# Minibinder substitutions against a DUF4911 protein

The target is a bacterial DUF4911 domain-containing protein.

Target sequence: MSETTATDQLRPIFLKLPPDNIVQLKFTLESYEGLGILRTLDSDTGEVVILALEDTLADVESLLESIKGELGMRKIEAPESLEGDWLLMGM

Starting binder: SRIKLIIKLFLVKFKDNPVLSNILKALASSDEDNVEDLLDEVFDDDDDIDDLDNVDFSKGGLKGVGEIYKSASDEDKEKFKELLKTMKDLLKD

Backbone model:
């Protein structure tokens, strides 16, 4: 079924939060096995990406919504600084 | 494990590249310690790959990875090097 191939898609979520809270976001995400991997894009500005899969996206977004106020985070568009990023190209 | 999740993410990202997909499948079937040893061998104190062509893949249970790598085009070899660097960077965060 063509719909099942959509579950095999990499789903990046770009976020900005206070830099001091990045470690807590990372540990919170990693406390749930298999949800996603955090990559820091700019530690000085607090720009990060969470790499999730289509199958985990809803759970990751629910987690993020539950903690976004505590960590002061918001979704952002993909930063222009990613144009040379081999993994994230085509976002 | 973070290594296994990263491999799964890469398999999804590169599903349309048969060489990278086969290498990733071989990595996924290996023990996490063998993959970690590979990363330690191909990187020194910086993030540059020193010499992937001289790595002995028959050590550490990665013979299938080595066989695929040796037969790969120069372009796919470069993509595999970028894949290893990206994996190391993700583990560092």
């Amino acid at each position: 079924m063509s719909e099942t191939t959509a579950t095999d898609q990499l789903r990046p979520i770009f976020l900005k939060l206070p830099p001091d809270n990045i470690v807590q976001l990372k540990f919170t995400l990693e406390s749930y096995e298999g949800l996603g991997i955090l990559r820091t894009l700019d530690s000085d500005t607090g720009e990060v990406v969470i790499l999730a899969l289509e199958d985990t996206l809803a759970d990751v977004e629910s987690l993020l919504e539950s903690i976004k106020g505590e960590l002061g985070m918001r979704k952002i568009e993909a930063p222009e600084s990613l144009e040379g990023d081999w993994l994230l190209m085509g976002m | 494990s973070r290594i296994k999740l990263i491999i799964k993410l890469f398999l999804v990202k590169f599903k349309d590249n048969p060489v990278l997909s086969n290498i990733l499948k071989a990595l996924a079937s290996s023990d996490e310690d063998n993959v970690e040893d590979l990363l330690d061998e191909v990187f020194d104190d910086d993030d540059d790959i020193d010499d992937l062509d001289n790595v002995d893949f028959s050590k550490g249970g990665l013979k299938g990875v080595g066989e695929i790598y040796k037969s790969a085009s120069d372009e796919d070899k470069e993509k595999f090097k970028e894949l290893l660097k990206t994996m190391k960077d993700l583990l560092k965060d």

However plausible, all structures and binding effects described here are computed, not measured.

## Valine 12 to alanine

In the starting binder, the first template, Val12 touches target Asp8, Gln9 and Leu53. The alanine mutant is predicted to bind about as well, and the template stays. Ala12 loses Leu53 but keeps the other two, suggesting that the lost contact matters little.

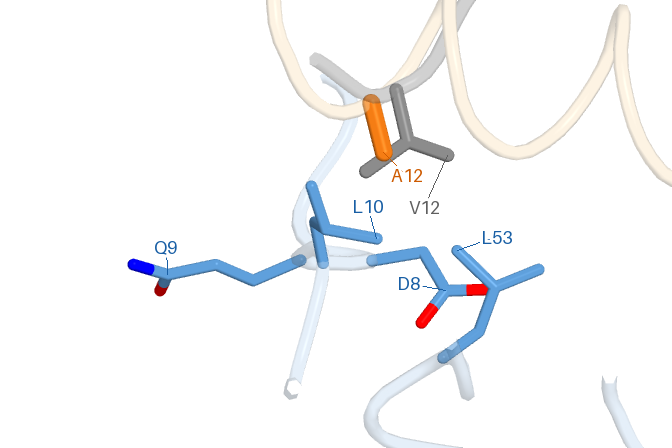
Valine 12 to alanine, with the old side chain gray, the new one orange, and target Asp8, Gln9, Leu10 and Leu53 blue. Here and below, any dashes link polar atoms that lie close in one sampled model; a bond that most other predictions lack is treated as absent in the text.

## Isoleucine 6 to phenylalanine

Binder Ile6 rests on target Ile37. Phenylalanine is predicted to destabilize the complex and is dropped. The ring still meets Ile37, but binder Lys13 loses its hydrogen bond to the target Leu87 backbone, perhaps because the added bulk shifts helix 1.

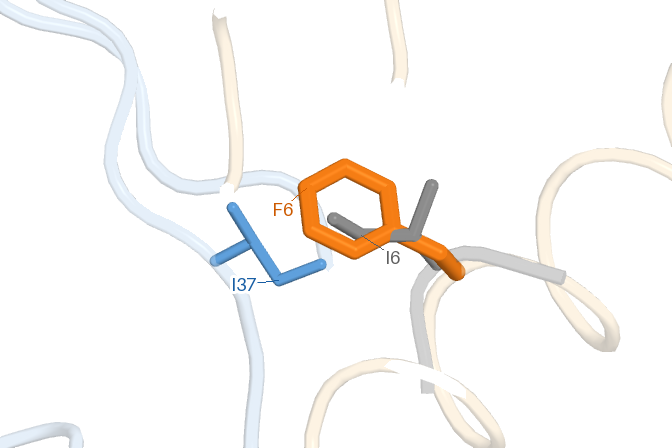
Isoleucine 6 to phenylalanine beside target Ile37.

## Isoleucine 6 to alanine, leucine 90 to asparagine

Both original residues contact target Ile37, and Leu90 also meets target Arg39. The mutant comes out far behind in the prediction and is discarded. It has no reliably modelled placement. Lost hydrophobic cover over Ile37 is a likely cause, though neither substitution is tested alone.

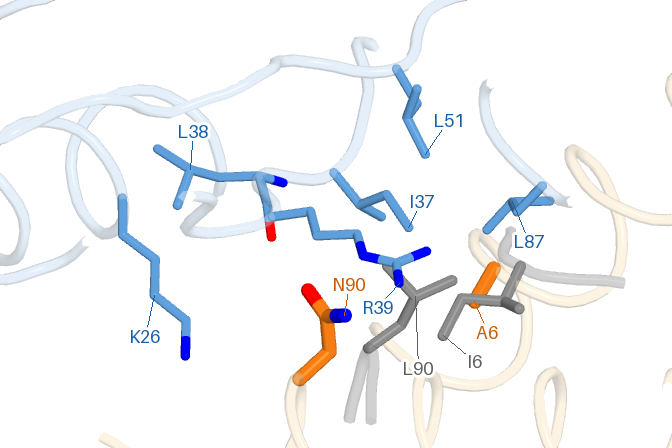
Isoleucine 6 to alanine and leucine 90 to asparagine near target Ile37, Arg39 and Leu51.

## Leucine 9 to isoleucine

Binder Leu9 lies among target Leu10, Ile37, Leu51 and Leu53. The isoleucine mutant is predicted to bind better and becomes the template. Ile9 keeps only Leu53, but binder Phe10 and Lys13 now reach target Trp86, with Lys13 hydrogen bonding to its backbone. The beta-branched side chain may reseat helix 1 favorably, although helix 5 loses some packing.

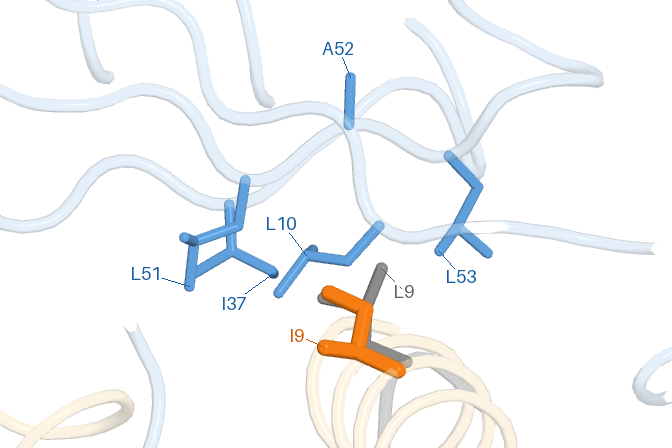
Leucine 9 to isoleucine among target Leu10, Ile37, Leu51, Ala52 and Leu53.

## Leucine 11 to arginine

Binder Leu11 only grazes target Thr5. Arginine comes out level in the prediction and is not kept. It finds no lasting partner, as suits a peripheral position.

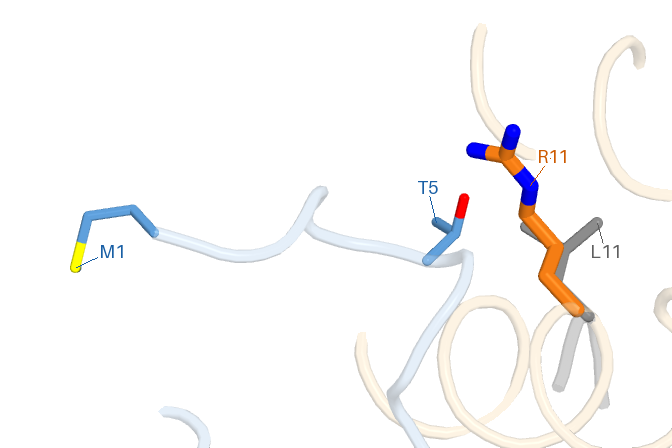
Leucine 11 to arginine near target Met1 and Thr5.

## Aspartate 93 to glutamine

The binder's terminal Asp93 touches target Arg39 and hydrogen bonds to target Thr40. Glutamine is predicted to leave stability about unchanged, so the template stays. The hydrogen bonds survive, suggesting that they need no negative charge.

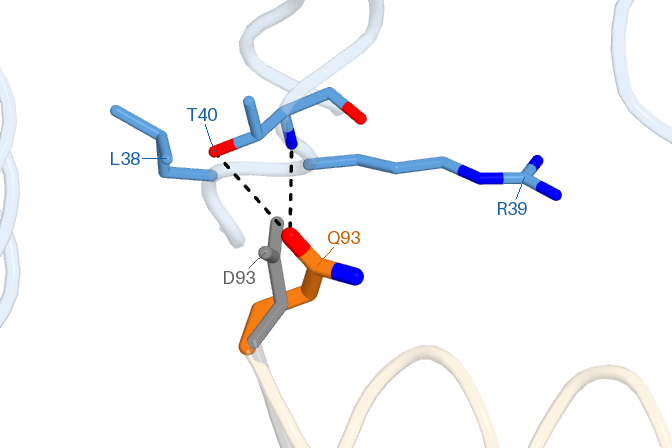
Aspartate 93 to glutamine beside target Leu38, Arg39 and Thr40.

## Phenylalanine 10 to aspartate, valine 12 to leucine

Binder Phe10 lies against target Trp86 and Leu87, while binder Val12 meets target Thr5, Asp8, Gln9 and Leu53. The pair is predicted to destabilize the complex severely and is dropped. No dependable binding arrangement emerges. A carboxylate against hydrophobic side chains is probably costly, but the larger leucine may contribute.

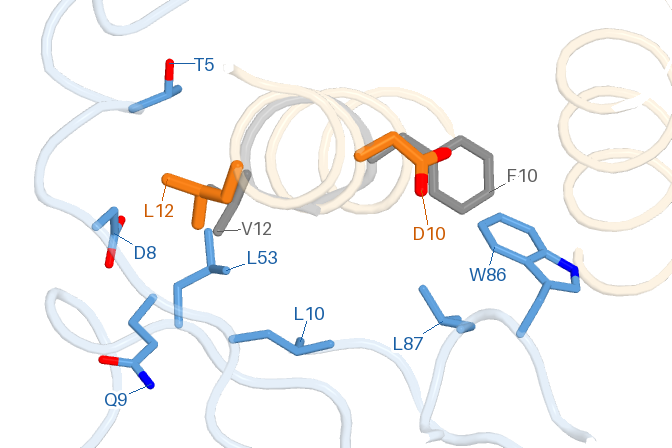
Phenylalanine 10 to aspartate and valine 12 to leucine, overlaid on the earlier pose, near target Asp8, Leu53, Trp86 and Leu87.

## Serine 1 to aspartate, isoleucine 9 to leucine

Binder Ser1 brushes target Glu33, and binder Ile9 contacts target Leu53. This mutant is predicted to bind worse and is set aside. Asp1 has no steady partner. Leu9 regains its former contacts, while binder Phe10 and Lys13 release target Trp86. That reversal points to position 9, without excluding an effect of Asp1.

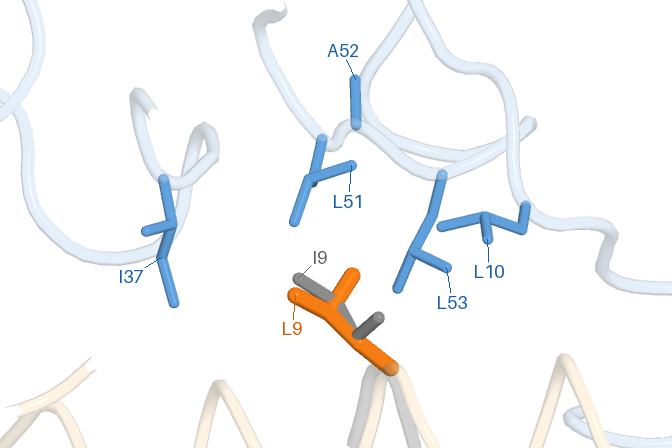
Isoleucine 9 to leucine among target Leu10, Ile37, Leu51 and Leu53.

## Lysine 8 to leucine, leucine 90 to phenylalanine

Binder Lys8 leans on target Leu53, and binder Leu90 on target Ile37, Arg39 and Leu51. In the prediction the mutant falls far behind, leaving the template in place. Leu8 hardly reaches Leu53, and Phe90 trades Leu51 for target Leu87. Either packing change could be responsible.

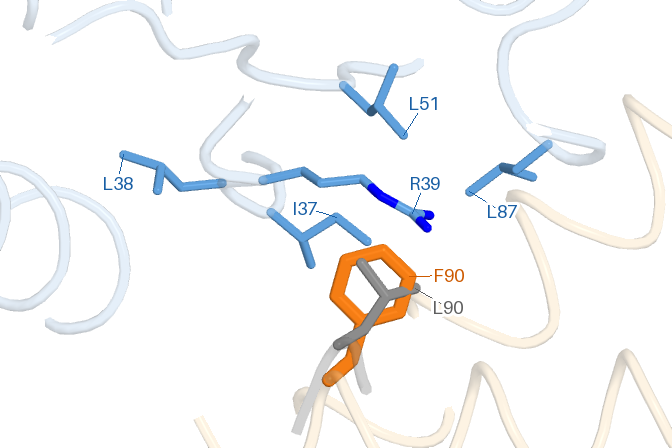
Leucine 90 to phenylalanine near target Ile37, Arg39, Leu51 and Leu87.

## Phenylalanine 10 to tyrosine, aspartate 93 to glutamate

Binder Phe10 contacts target Trp86 and Leu87, and binder Asp93 engages target Arg39 and Thr40. Predicted binding is worse, and neither substitution is kept. Tyr10 loses Trp86, while Glu93 gives up both partners for a backbone hydrogen bond to target Lys26. The added hydroxyl or the longer acid may fit poorly.

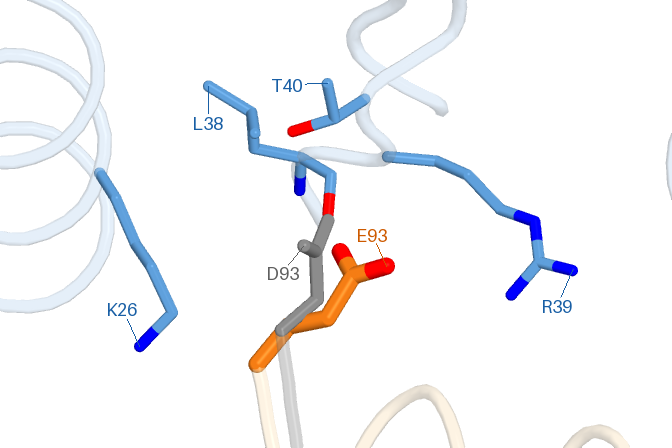
Aspartate 93 to glutamate near target Lys26, Arg39 and Thr40.

## Leucine 11 to isoleucine, leucine 90 to tryptophan

Binder Leu11 skims target Thr5, and binder Leu90 covers target Ile37, Arg39 and Leu51. The prediction puts this mutant level with the template, which stays. Ile11 settles against Thr5, and Trp90 keeps leucine's partners while adding target Leu87. Position 90 apparently has room for a large ring, although binder Lys13 loses target Trp86.

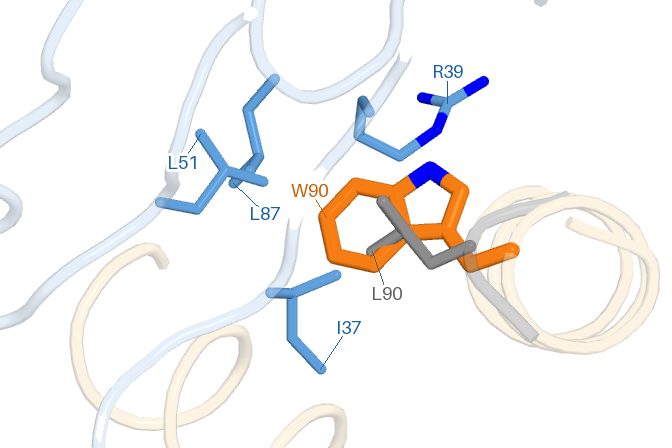
Leucine 90 to tryptophan against target Ile37, Arg39, Leu51 and Leu87.

## Arginine 2 to lysine, asparagine 54 to lysine, leucine 83 to methionine, aspartate 93 to glutamine

Binder Arg2 forms a salt bridge with target Glu30 but sits near the like-charged target Lys26. Of the other binder residues, Asn54 has no steady contact, Leu83 grazes target Trp86, and Asp93 engages target Arg39 and Thr40. Together the substitutions are predicted to stabilize the complex, giving a new template.

Lys2 keeps the salt bridge without crowding Lys26, Gln93 hydrogen bonds to Lys26 through its backbone, and binder Asp89 gains a salt bridge with Arg39. Lys54 and Met83 add no contacts. Better charge pairing is a plausible reason, but no single substitution earns the credit.

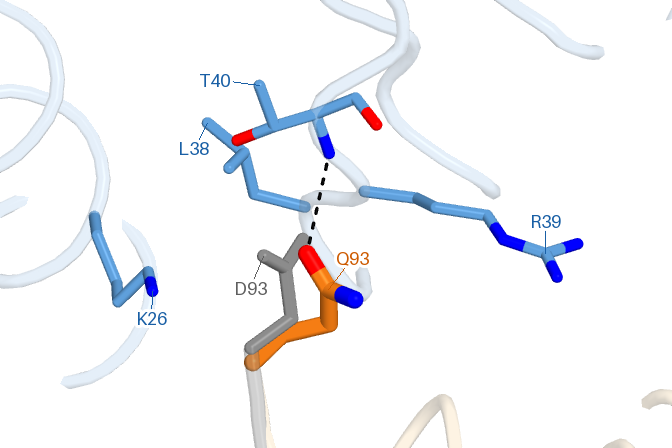
Aspartate 93 to glutamine near target Lys26, Arg39 and Thr40.

## Isoleucine 7 to leucine

Binder Ile7 makes no lasting target contact. The leucine mutant is predicted to bind similarly and is not adopted. Leu7 also stays off the interface, which probably explains the tie.

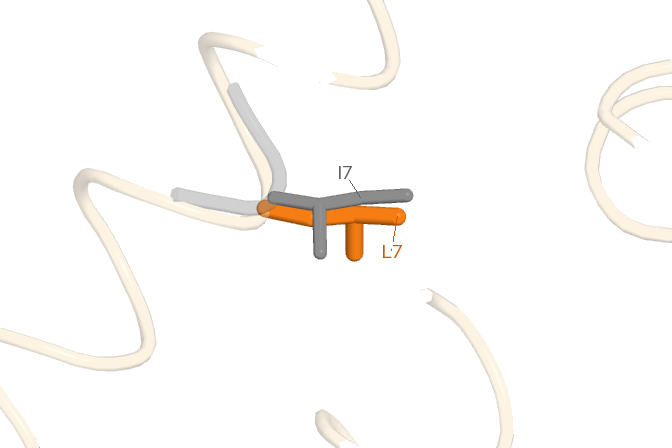
Isoleucine 7 to leucine, with no target residue close enough to draw.

## Serine 1 to threonine

The backbone of binder Ser1 hydrogen bonds to target Glu33. Threonine comes out behind in the prediction, so serine stays. The bond persists, and the contacts do not explain the setback.

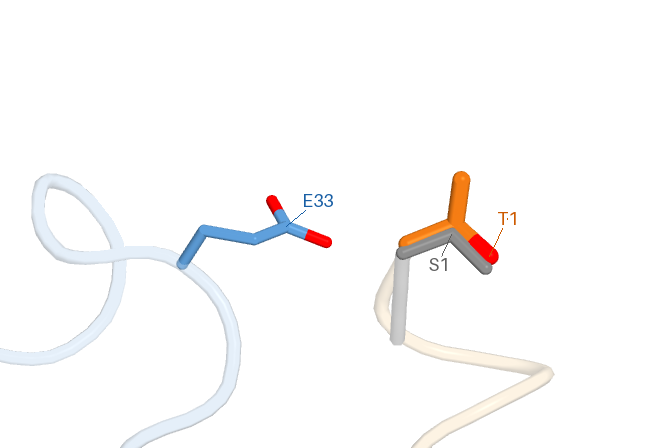
Serine 1 to threonine beside target Glu33.

## Valine 12 to threonine, lysine 79 to aspartate

Binder Val12 touches target Asp8, Gln9 and Leu53, while binder Lys79 lacks a steady partner. The mutant comes out ahead in the prediction and becomes the template. Thr12 keeps valine's contacts, Asp79 brushes target Trp86, and binder Thr86 and Gln93 gain contacts with target Leu87 and Thr40, respectively. A hydroxyl may suit the partly polar surroundings of position 12, but its effect cannot be separated from that of Asp79.

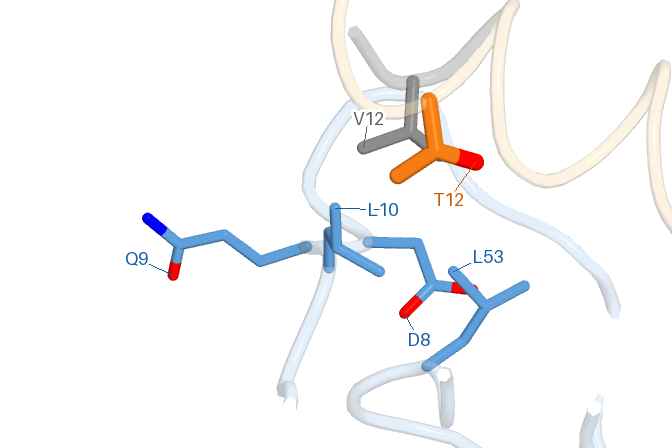
Valine 12 to threonine among target Asp8, Gln9, Leu10 and Leu53.

## Lysine 15 to tryptophan

Binder Lys15, in a loop, lightly touches target Ala6 and Asp8. Tryptophan is predicted neither to stabilize nor to destabilize the complex and is not kept. It lies against target Met1 and Ala6, but losses elsewhere, including binder Leu90 on target Leu51, may offset this.

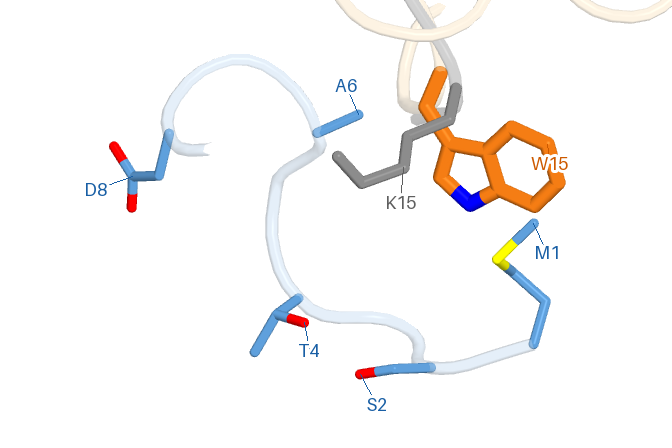
Lysine 15 to tryptophan near target Met1, Ala6 and Asp8.

## Lysine 2 to glycine, isoleucine 6 to glutamine

Both original residues touch target Ile37, and Lys2 pairs with target Glu30. The mutant is predicted to bind about as well, so the template holds. Gly2 loses the salt bridge, while Gln6 still reaches Ile37. New packing of binder Ile9 against target Leu10 and Leu51 may compensate.

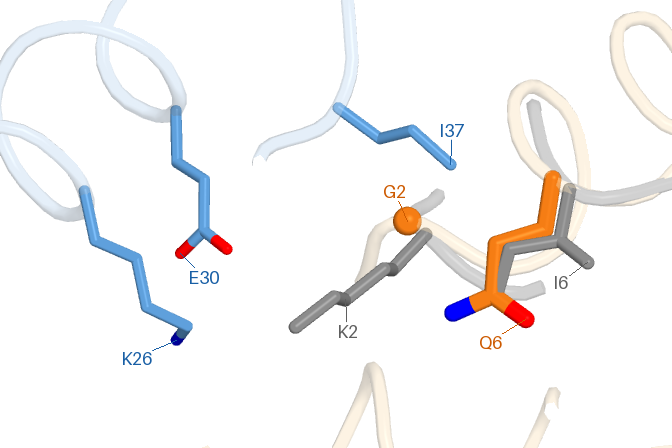
Lysine 2 to glycine and isoleucine 6 to glutamine near target Lys26, Glu30 and Ile37.

## Aspartate 79 to isoleucine, methionine 83 to isoleucine, threonine 86 to valine, glutamine 93 to aspartate

Binder Asp79 grazes target Trp86, which binder Met83 and Thr86 contact more fully. Thr86 also meets target Leu87, and binder Gln93 engages target Arg39 and Thr40. Predicted binding is far worse, and the set is discarded. The new hydrophobic residues all touch Trp86, but Val86 loses Leu87 and Asp93 leaves Arg39 and Thr40. Since aspartate and glutamine were interchangeable earlier, the combination may displace helix 5.

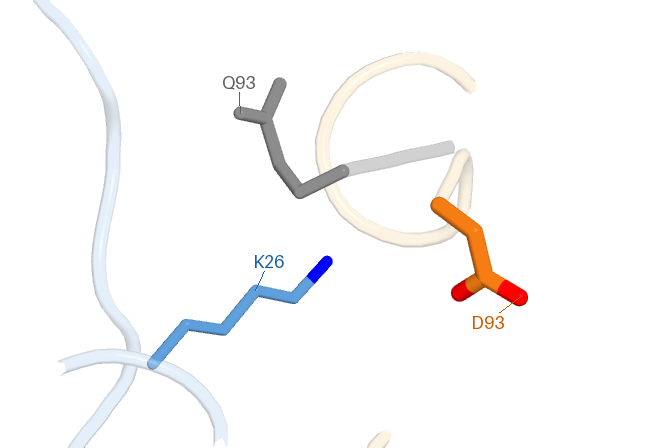
Glutamine 93 to aspartate near target Lys26, with the old binder overlaid on the new pose.

## Phenylalanine 10 to isoleucine, glutamate 82 to phenylalanine

Both original residues contact target Trp86, and Phe10 also meets target Leu87. The substitutions are predicted to destabilize the complex greatly and are dropped. Ile10 scarcely reaches Trp86 and loses Leu87, while Phe82 still touches Trp86. A ring at 82 seemingly cannot replace one at 10, though either substitution could do harm.

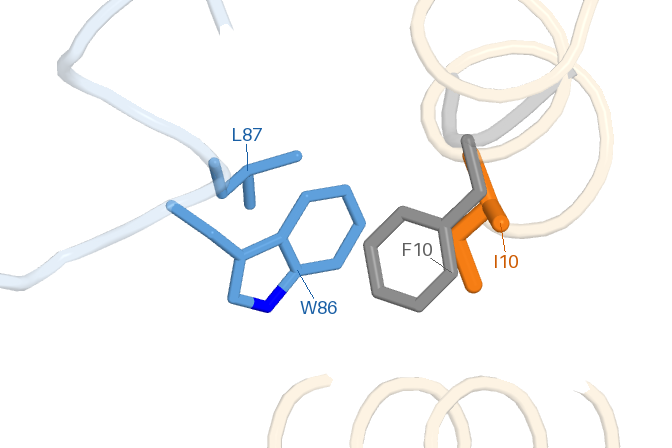
Phenylalanine 10 to isoleucine beside target Trp86 and Leu87.

## What the predictions favor

The best design carries arginine 2 to lysine, leucine 9 to isoleucine, valine 12 to threonine, asparagine 54 to lysine, lysine 79 to aspartate, leucine 83 to methionine and aspartate 93 to glutamine. It is predicted to bind far better than the start, with a confidently modelled interface.

Final binder: SKIKLIIKIFLTKFKDNPVLSNILKALASSDEDNVEDLLDEVFDDDDDIDDLDKVDFSKGGLKGVGEIYKSASDEDKEDFKEMLKTMKDLLKQ

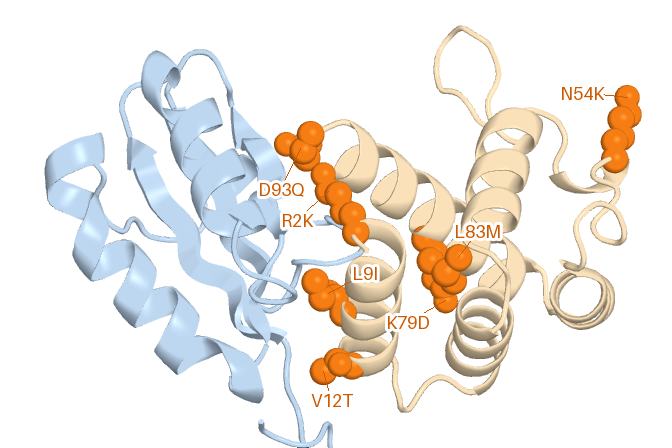
The final complex, with the target pale blue, the binder pale orange and substituted side chains as orange spheres.

The predictions favor binder helices 1 and 5 covering the target's hydrophobic Ile37, Leu51, Leu53, Trp86 and Leu87. On helix 1, Ile9 has the clearest support, alongside packing by Leu5, Ile6 and Phe14. Phe10 appears worth keeping, although it is only replaced in combinations. Position 12 suits a small side chain, Lys8 pairs with target Asp55, and Lys13 hydrogen bonds to the target Leu87 backbone.

At the binder's other end, the predictions favor Thr86 against target Trp86 and Leu87, Asp89 opposite target Arg39, leucine or tryptophan at 90, and a polar residue at 93 that hydrogen bonds to target Thr40.

They disfavor phenylalanine at binder position 6, threonine at 1, and the tested combinations that replace Phe10 or Lys8, shrink both 6 and 90, or make helix 5 more hydrophobic while losing its terminal hydrogen bonds.